Mutations in an Antibody Fv Against a HicB Family Protein

The target was a HicB family protein with the sequence: MKSRNMMAALWEEGGGYVAACPELGVASCGRTPADALSNLKDAVDLYMENARALGFADDLEGALLARRKFASTFEVEG

The starting antibody Fv, numbered sequentially along each chain, was: VH: QVQLVQSGAEVKKPGASVKVSCKAFGYIFTSDVIHWVRQAPGQGLEWVGWINPKKGLTRYAQKFQGRVTMTRDTSISTAYMELSRLRSDDTAVYYCAREYIRIGMLLDSWGQGTMVTVSS VL: DIQMTQSPSSVSASVGDRVTIACQASQYILDFLNWYQQRPGKAPQLLIYAAFRLQSGVPSRFSGSGSGTDFTLTINSLQPEDFATYYCQQERSPLLTFGGGTKLEIK

Predicted complex (target, then binder):
């Protein structure tokens, strides 16, 4: 089984934390950042299992195999 | 803008078959799954099955296995659901819905529904 | 199959009220839980996905919570257009199942 590095974005929300995988649009939450991330990993694993069952694993391959992934923040006028 | 447009209402006798169409607009038809969901009058939503339009791969709810066939014609971006050996409790509105798989898996667009009435 | 149980089956409330609708799964589904709104005579519309994420265009008075087996949909300030039936639906499996629905009637 070949592992993949997936991106995670985390932020505080409603007294807990949200973790989201931007490549797949999957998100989970937890009481701590570590819990949210662990739940996200489980959700992504299950999402990929379902994608394979639906016959769309190949269509998601770009997100799974992207070699250079970057994260940044930027300022907006509010 | 994503839109699913279904064929018109059908009236059938018990034992007959019905074939409902669902034409897709505003997205690449082969990039997402089409689900079929039905709703009997005054009742809840019941999943019938799905089709992967790219590969023609299907899965049906156990209740409909052997009576339902889902197909598609990619040249006209249209999915079909055929239900055979109809009985009165198949009377329902039949919906198609797109499952967007690029970001999450969610039924984000629904057809208007097709009323199928089965009566003697 | 994963069974989804909604409660209550119907509720009456006044404009401005806070309403909470419950959904329970027969096994853990993590947060693979969607909520749909169906207005009379219309197709269902996606309201919330991933248990807590609002679909684009959904008013912020709607919120979803829960994880695992127990989920809730909350409407914080009920409006006349919220008169509808609400369904939960699991997608832990590609074999989808829906809750029985909750009909919201506005007094």
């Amino acid at each position: 089984m070949k592992s993949r590095n997936m991106m995670a974005a985390l932020w505080e929300e409603g007294g807990g934390y949200v973790a989201a995988c931007p490549e797949l649009g999957v998100a989970s939450c937890g009481r701590t950042p570590a819990d949210a991330l662990s739940n996200l990993k489980d959700a992504v694993d299950l999402y990929m299992e379902n994608a394979r069952a639906l016959g769309f694993a190949d269509d998601l391959e770009g997100a799974l195999l992207a070699r250079r992934k970057f994260a940044s923040t930027f300022e907006v006028e509010g | 803008q994503v839109q699913l447009v279904q064929s018109g209402a059908e009236v059938k006798k018990p034992g007959a078959s019905v074939k409902v169409s669902c034409k897709a607009f505003g997205y690449i038809f082969t990039s997402d799954v089409i689900h079929w969901v039905r709703q009997a009058p005054g009742q809840g939503l019941e999943w019938v099955g799905w089709i992967n339009p790219k590969k023609g791969l299907t899965r049906y709810a156990q209740k409909f296995q052997g009576r339902v066939t889902m197909t598609r014609d990619t040249s006209i971006s249209t999915a079909y659901m055929e239900l055979s050996r109809l009985r009165s409790d198949d009377t329902a509105v039949y919906y198609c819905a797109r499952e967007y798989i690029r970001i999450g898996m969610l039924l984000d667009s629904w057809g208007q529904g097709t009323m199928v009435t089965v009566s003697s | 199959d994963i069974q989804m149980t909604q409660s209550p089956s119907s509720v009456s409330a006044s404009v401005g009220d806070r309403v909470t609708i419950a959904c329970q799964a027969s096994q853990y589904i993590l947060d693979f839980l969607n909520w749909y709104q169906q207005r009379p005579g219309k197709a269902p519309q996606l309201l919330i996905y991933a248990a807590f994420r609002l679909q684009s265009g959904v008013p912020s008075r709607f919120s979803g919570s829960g994880s695992g087996t127990d989920f809730t949909l909350t409407i914080n300030s009920l409006q006349p257009e919220d008169f509808a039936t609400y369904y939960c639906q699991q997608e832990r499996s590609p074999l989808l199942t829906f809750g029985g629905g909750t009909k919201l009637e506005i007094k």

Every structure here was predicted, and every binding outcome was computed from the modelled interface rather than measured.

The first trial combined heavy I103F with light E91N, and the variant was predicted to gain affinity. In CDR-H3, Phe103 lay against target Gly25, as isoleucine had. In CDR-L3, Asn91 kept the hydrogen bond from its backbone to target Asn50. A flat ring may have covered the glycine better, or removing the glutamate's charge may have helped, but the contacts did not distinguish these possibilities. The double mutant became the current lead.

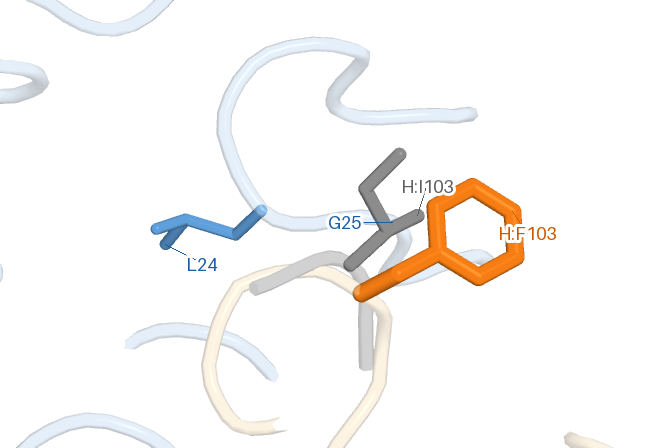
Heavy I103F beside target Leu24 and Gly25, with the old side chain in gray, the new one in orange and target residues in blue. Throughout, dashed lines are the polar contacts of just the one model drawn; the discussion ignores those that don't recur across predictions.

Carrying light P94T, the modelled complex appeared more stable than the current lead. Proline and threonine at this CDR-L3 position both rested on target Asn50 and Leu54, so no new partner accounted for the gain. Threonine may have relaxed the backbone constraint of proline while remaining compact enough to fit against the helix. The mutation was kept.

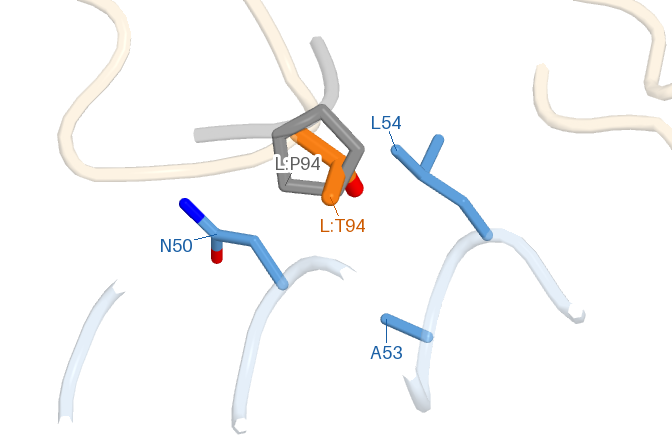
Light P94T with target Asn50, Ala53 and Leu54.

When heavy W50I was introduced, the predicted complex was far weaker. Trp50 in CDR-H2 had covered target Ala53 and Leu54 at the end of a helix. The variant could not be placed reliably on the target, so its contacts were unknown. Isoleucine, though hydrophobic, probably could not replace the broad face of the indole ring. Trp50 stayed.

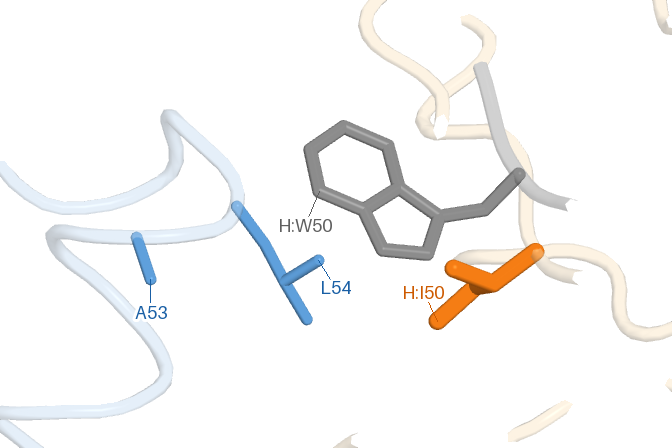
Heavy W50I with target Ala53 and Leu54.

Heavy K55R appeared to have little effect on predicted binding. Lys55 in CDR-H2 had touched target Gly55 and donated a hydrogen bond to its backbone. Arginine kept the contact without the bond, suggesting that either long, basic side chain could serve beside this loop. The current lead was unchanged.

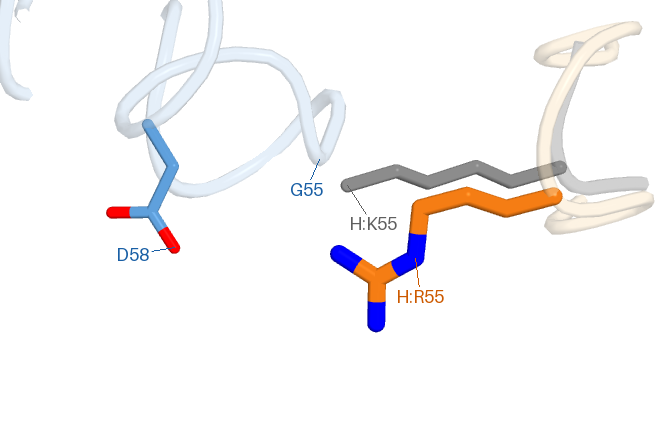
Heavy K55R with target Gly55 and Asp58.

The light D31Q variant was expected to keep about the same affinity. Asp31 in CDR-L1 had formed a hydrogen bond with Ser28 on a target strand. Glutamine preserved that bond and added packing against the serine, while light Leu30 lost contact with target Ala43. The serine seemed to need a polar partner more than a charged one. The mutation was not adopted.

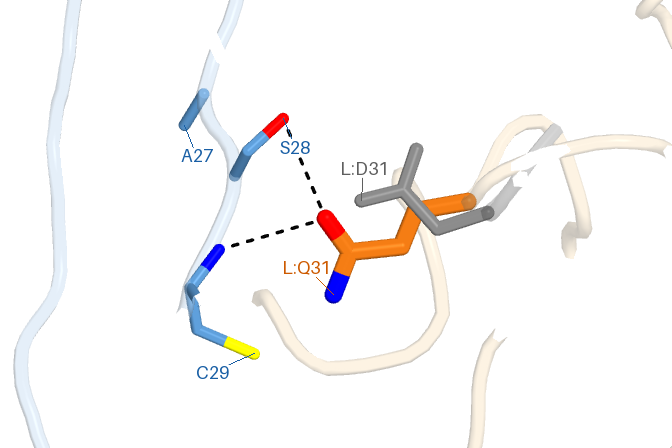
Light D31Q with target Ala27, Ser28 and Cys29.

With heavy S31L and light T94L together, the modelled complex appeared far less stable. Heavy position 31, in CDR-H1, only grazed target Phe56 with either side chain. Light Leu94 reached target Ala53 as well as Asn50 and Leu54, but heavy Trp50 lost its own contact with Ala53. Packing also disappeared between heavy Lys55 and target Gly55, and between light Leu30 and target Ala43. Leu94 may have crowded its neighbours, although the paired trial could not assign the loss to one mutation. Both were discarded.

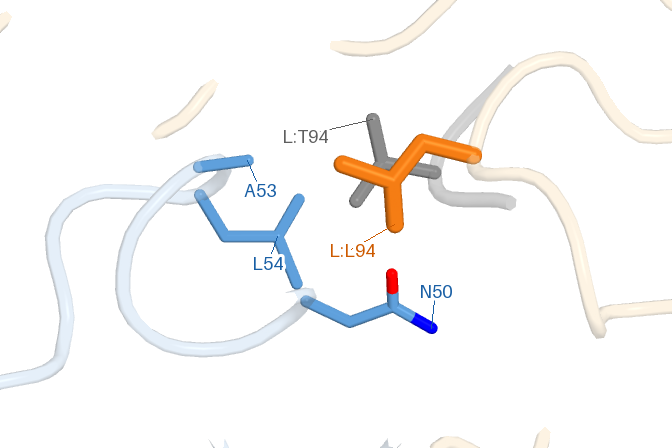
Light T94L with target Asn50, Ala53 and Leu54.

When heavy V33A and heavy K54P were introduced, the computed complex was much weaker. Val33 in CDR-H1 had nestled against target Leu54 and Phe56, and Lys54 in CDR-H2 had formed a salt bridge with target Asp59. The variant gave no dependable binding arrangement. Alanine offers less hydrophobic surface, while proline removes the charge and can distort a loop, so either could have been responsible. Neither was kept.

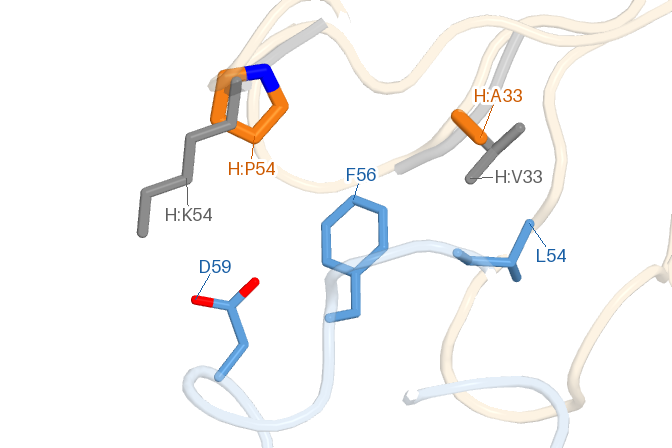
Heavy V33A and K54P laid onto the earlier design's pose, with target Leu54, Phe56 and Asp59.

Heavy Y100N appeared to improve predicted binding. Tyr100 in CDR-H3 had made no consistent contact with the target, and Asn100 only brushed target Tyr47. Nearby, however, the backbones of heavy Phe103 and Met105 gained hydrogen bonds to Tyr47, and heavy Lys54 came to rest on target Phe56. The benefit was probably indirect, with the smaller residue letting the loop settle around the target's tyrosine. This variant became the current lead.

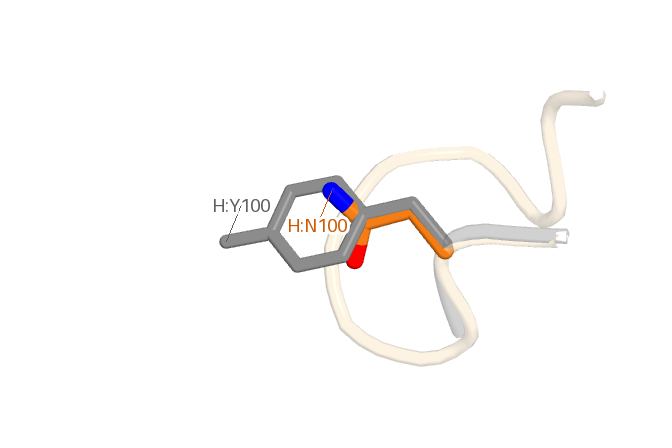
Heavy Y100N, with the old binder laid onto the new pose and no target residue near enough to draw.

The variant with heavy I101V and heavy G104D was predicted to lose a great deal of affinity. Both CDR-H3 positions had bonded to target Tyr47 through their backbones, and Gly104 had also bonded to the backbone of target Leu24. The antibody now shifted on the target. Val101 kept contact with target Phe56 and leaned on Tyr47 and Leu54, while Asp104 bonded to target Ser28 instead. Heavy Arg102 gained contacts along target Gly25 to Ala27, but heavy Phe103 lost its hold on Gly25 and Tyr47, and heavy Lys55 lost its bond to target Gly55. The new contacts apparently could not replace the old backbone network, and both mutations were dropped.

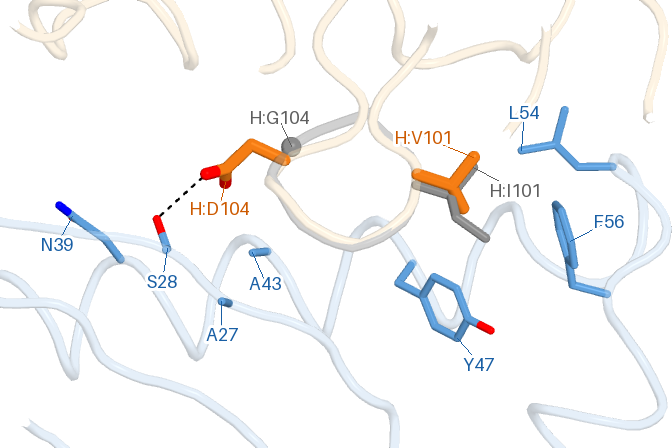
Heavy G104D and I101V, with the old binder laid onto the new pose, near target Ser28, Tyr47, Leu54 and Phe56.

Carrying light F32E, the modelled complex appeared less stable than the current lead. Phe32 in CDR-L1 had spanned Ala43, Leu46 and Tyr47 on a target helix, whereas glutamate reached only Leu46. Heavy Phe103 and Gly104 also lost their backbone bonds to Tyr47, and heavy Lys54 parted from target Phe56. A carboxylate was probably a poor match for this largely nonpolar surface. Phe32 was retained.

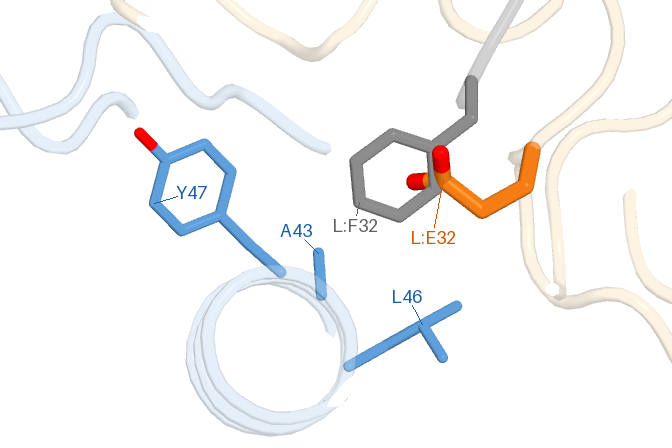
Light F32E with target Ala43, Leu46 and Tyr47.

When heavy G104W was introduced, the predicted complex was weaker. Trp104 met target Val26 and kept the backbone bond to Tyr47, but gave up glycine's bond to Leu24. Heavy Lys54, light Phe52 and light Arg53 lost contact with target Phe56, Ala27 and Trp11, respectively. Having no side chain probably allowed glycine to approach the target backbone closely, and it remained in the current lead.

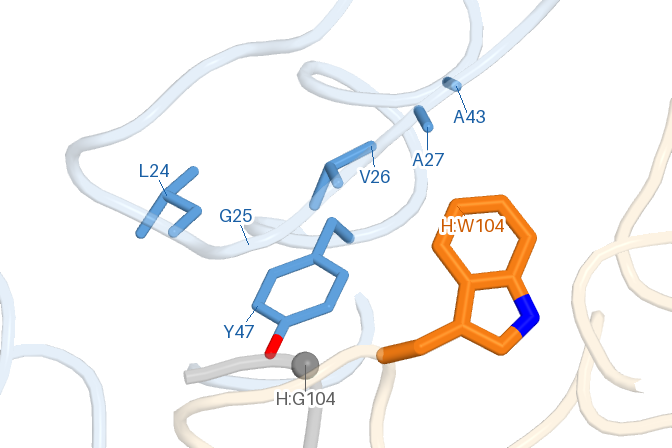
Heavy G104W with target Leu24 to Ala27, Ala43 and Tyr47.

Light R53L appeared to leave computed binding about the same. Arg53 in CDR-L2 had lain across target Trp11 and Ala27, which the shorter leucine scarcely reached. Light Tyr49 gained contact with target Gly25, while light Phe52 lost contact with target Cys29. These changes either balanced or mattered little, and Arg53 stayed.

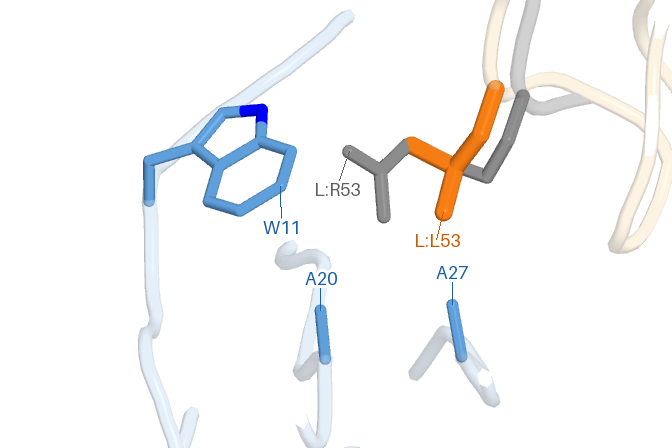
Light R53L with target Trp11, Ala20 and Ala27.

The light T94V variant was predicted to roughly match the affinity of the current lead. Valine kept threonine's contacts with target Asn50 and Leu54 and added Ala53. Because the two residues share a small, beta-branched shape, the result suggested that fit mattered more here than the hydroxyl group. Thr94 was retained.

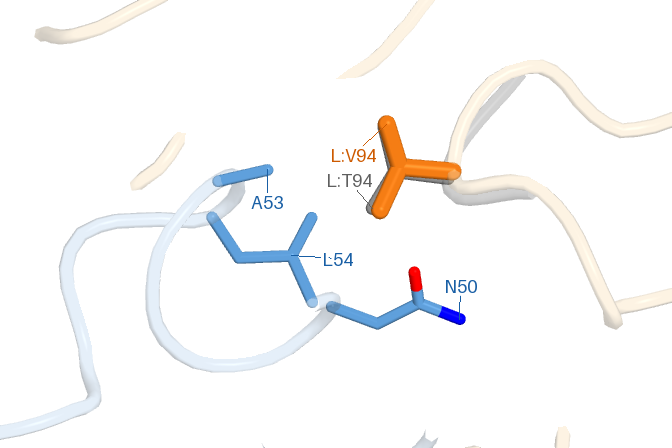
Light T94V with target Asn50, Ala53 and Leu54.

With heavy S31I and light F52T, the modelled complex appeared about as stable as the current lead. Heavy Ile31, like serine, only skimmed target Phe56. Light Phe52 in CDR-L2 had covered target Val18, Ala27, Ser28 and Cys29, whereas threonine made no lasting contact. Heavy Phe103 also lost its bond to target Tyr47, but light Arg53 gained a salt bridge to target Glu13, which may have compensated. Neither mutation was carried forward.

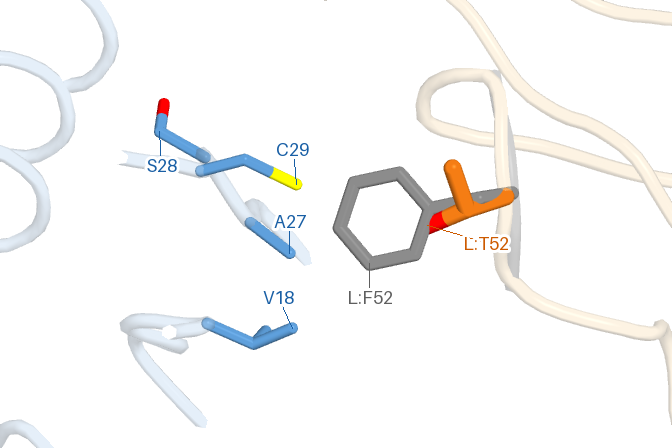
Light F52T with target Val18, Ala27, Ser28 and Cys29.

When heavy L57F was introduced, predicted binding was essentially no different. Leu57 in CDR-H2 had sat at the fringe of target Ala53, Leu54 and Gly55, and phenylalanine settled against Gly55. This extra contact seemed to add little, and Leu57 stayed.

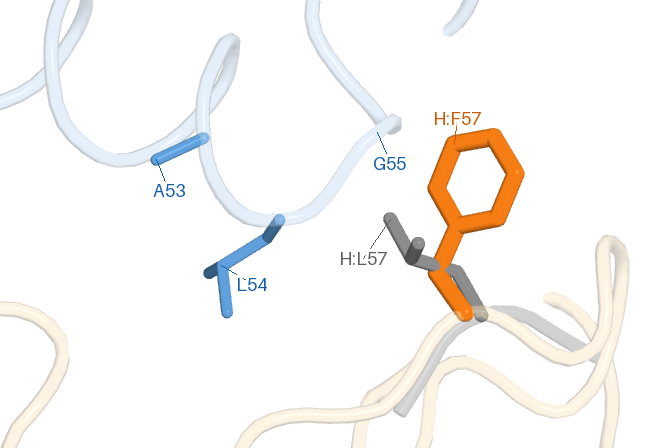
Heavy L57F with target Ala53, Leu54 and Gly55.

The best design overall carried heavy Y100N and I103F with light E91N and P94T. It was predicted to bind far better than the start, with moderate confidence in its modelled interface. Its sequence was: VH: QVQLVQSGAEVKKPGASVKVSCKAFGYIFTSDVIHWVRQAPGQGLEWVGWINPKKGLTRYAQKFQGRVTMTRDTSISTAYMELSRLRSDDTAVYYCARENIRFGMLLDSWGQGTMVTVSS VL: DIQMTQSPSSVSASVGDRVTIACQASQYILDFLNWYQQRPGKAPQLLIYAAFRLQSGVPSRFSGSGSGTDFTLTINSLQPEDFATYYCQQNRSTLLTFGGGTKLEIK

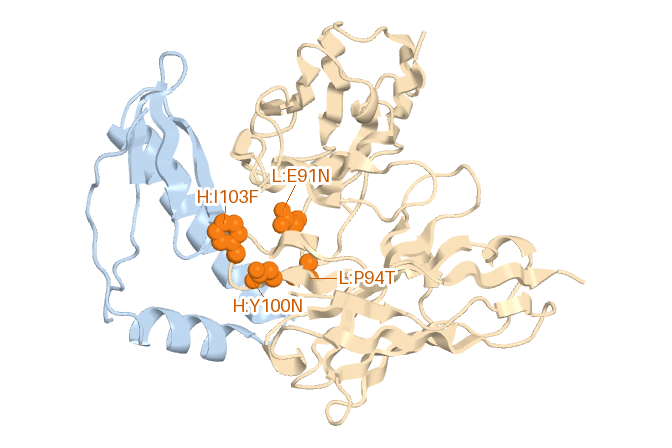
The final complex, with the target in pale blue, the antibody in pale orange and side chains that differ from the start as orange spheres.

Taken together, the predictions favored hydrophobic cover for the target's helical surface from Ala43 to Phe56. Aromatic rings at heavy 50 and light 32 had the clearest support, with heavy Val33 and the untested heavy Met105 adding nonpolar packing. The predictions also favored a CDR-H3 backbone able to bond to target Tyr47 and Leu24, with glycine at heavy 104 and asparagine rather than tyrosine at heavy 100. Light 94 did best with a compact threonine or valine, while heavy Phe103 and light Asn91 were supported only as a pair. Around this core, heavy Asn52 bonded to the target backbone, heavy Lys54 paired with target Asp59, and the backbones of light 91 and 92 held target Asn50. Heavy 55 and 57 and light 31 and 53 tolerated the substitutions tried.

The changes to avoid, on these predictions, were a smaller side chain at heavy 50, an acid at light 32 and bulk at heavy 104. Leucine at light 94, alanine at heavy 33, proline at heavy 54 and aspartate at heavy 104 also warranted caution, although each was tested only alongside another mutation.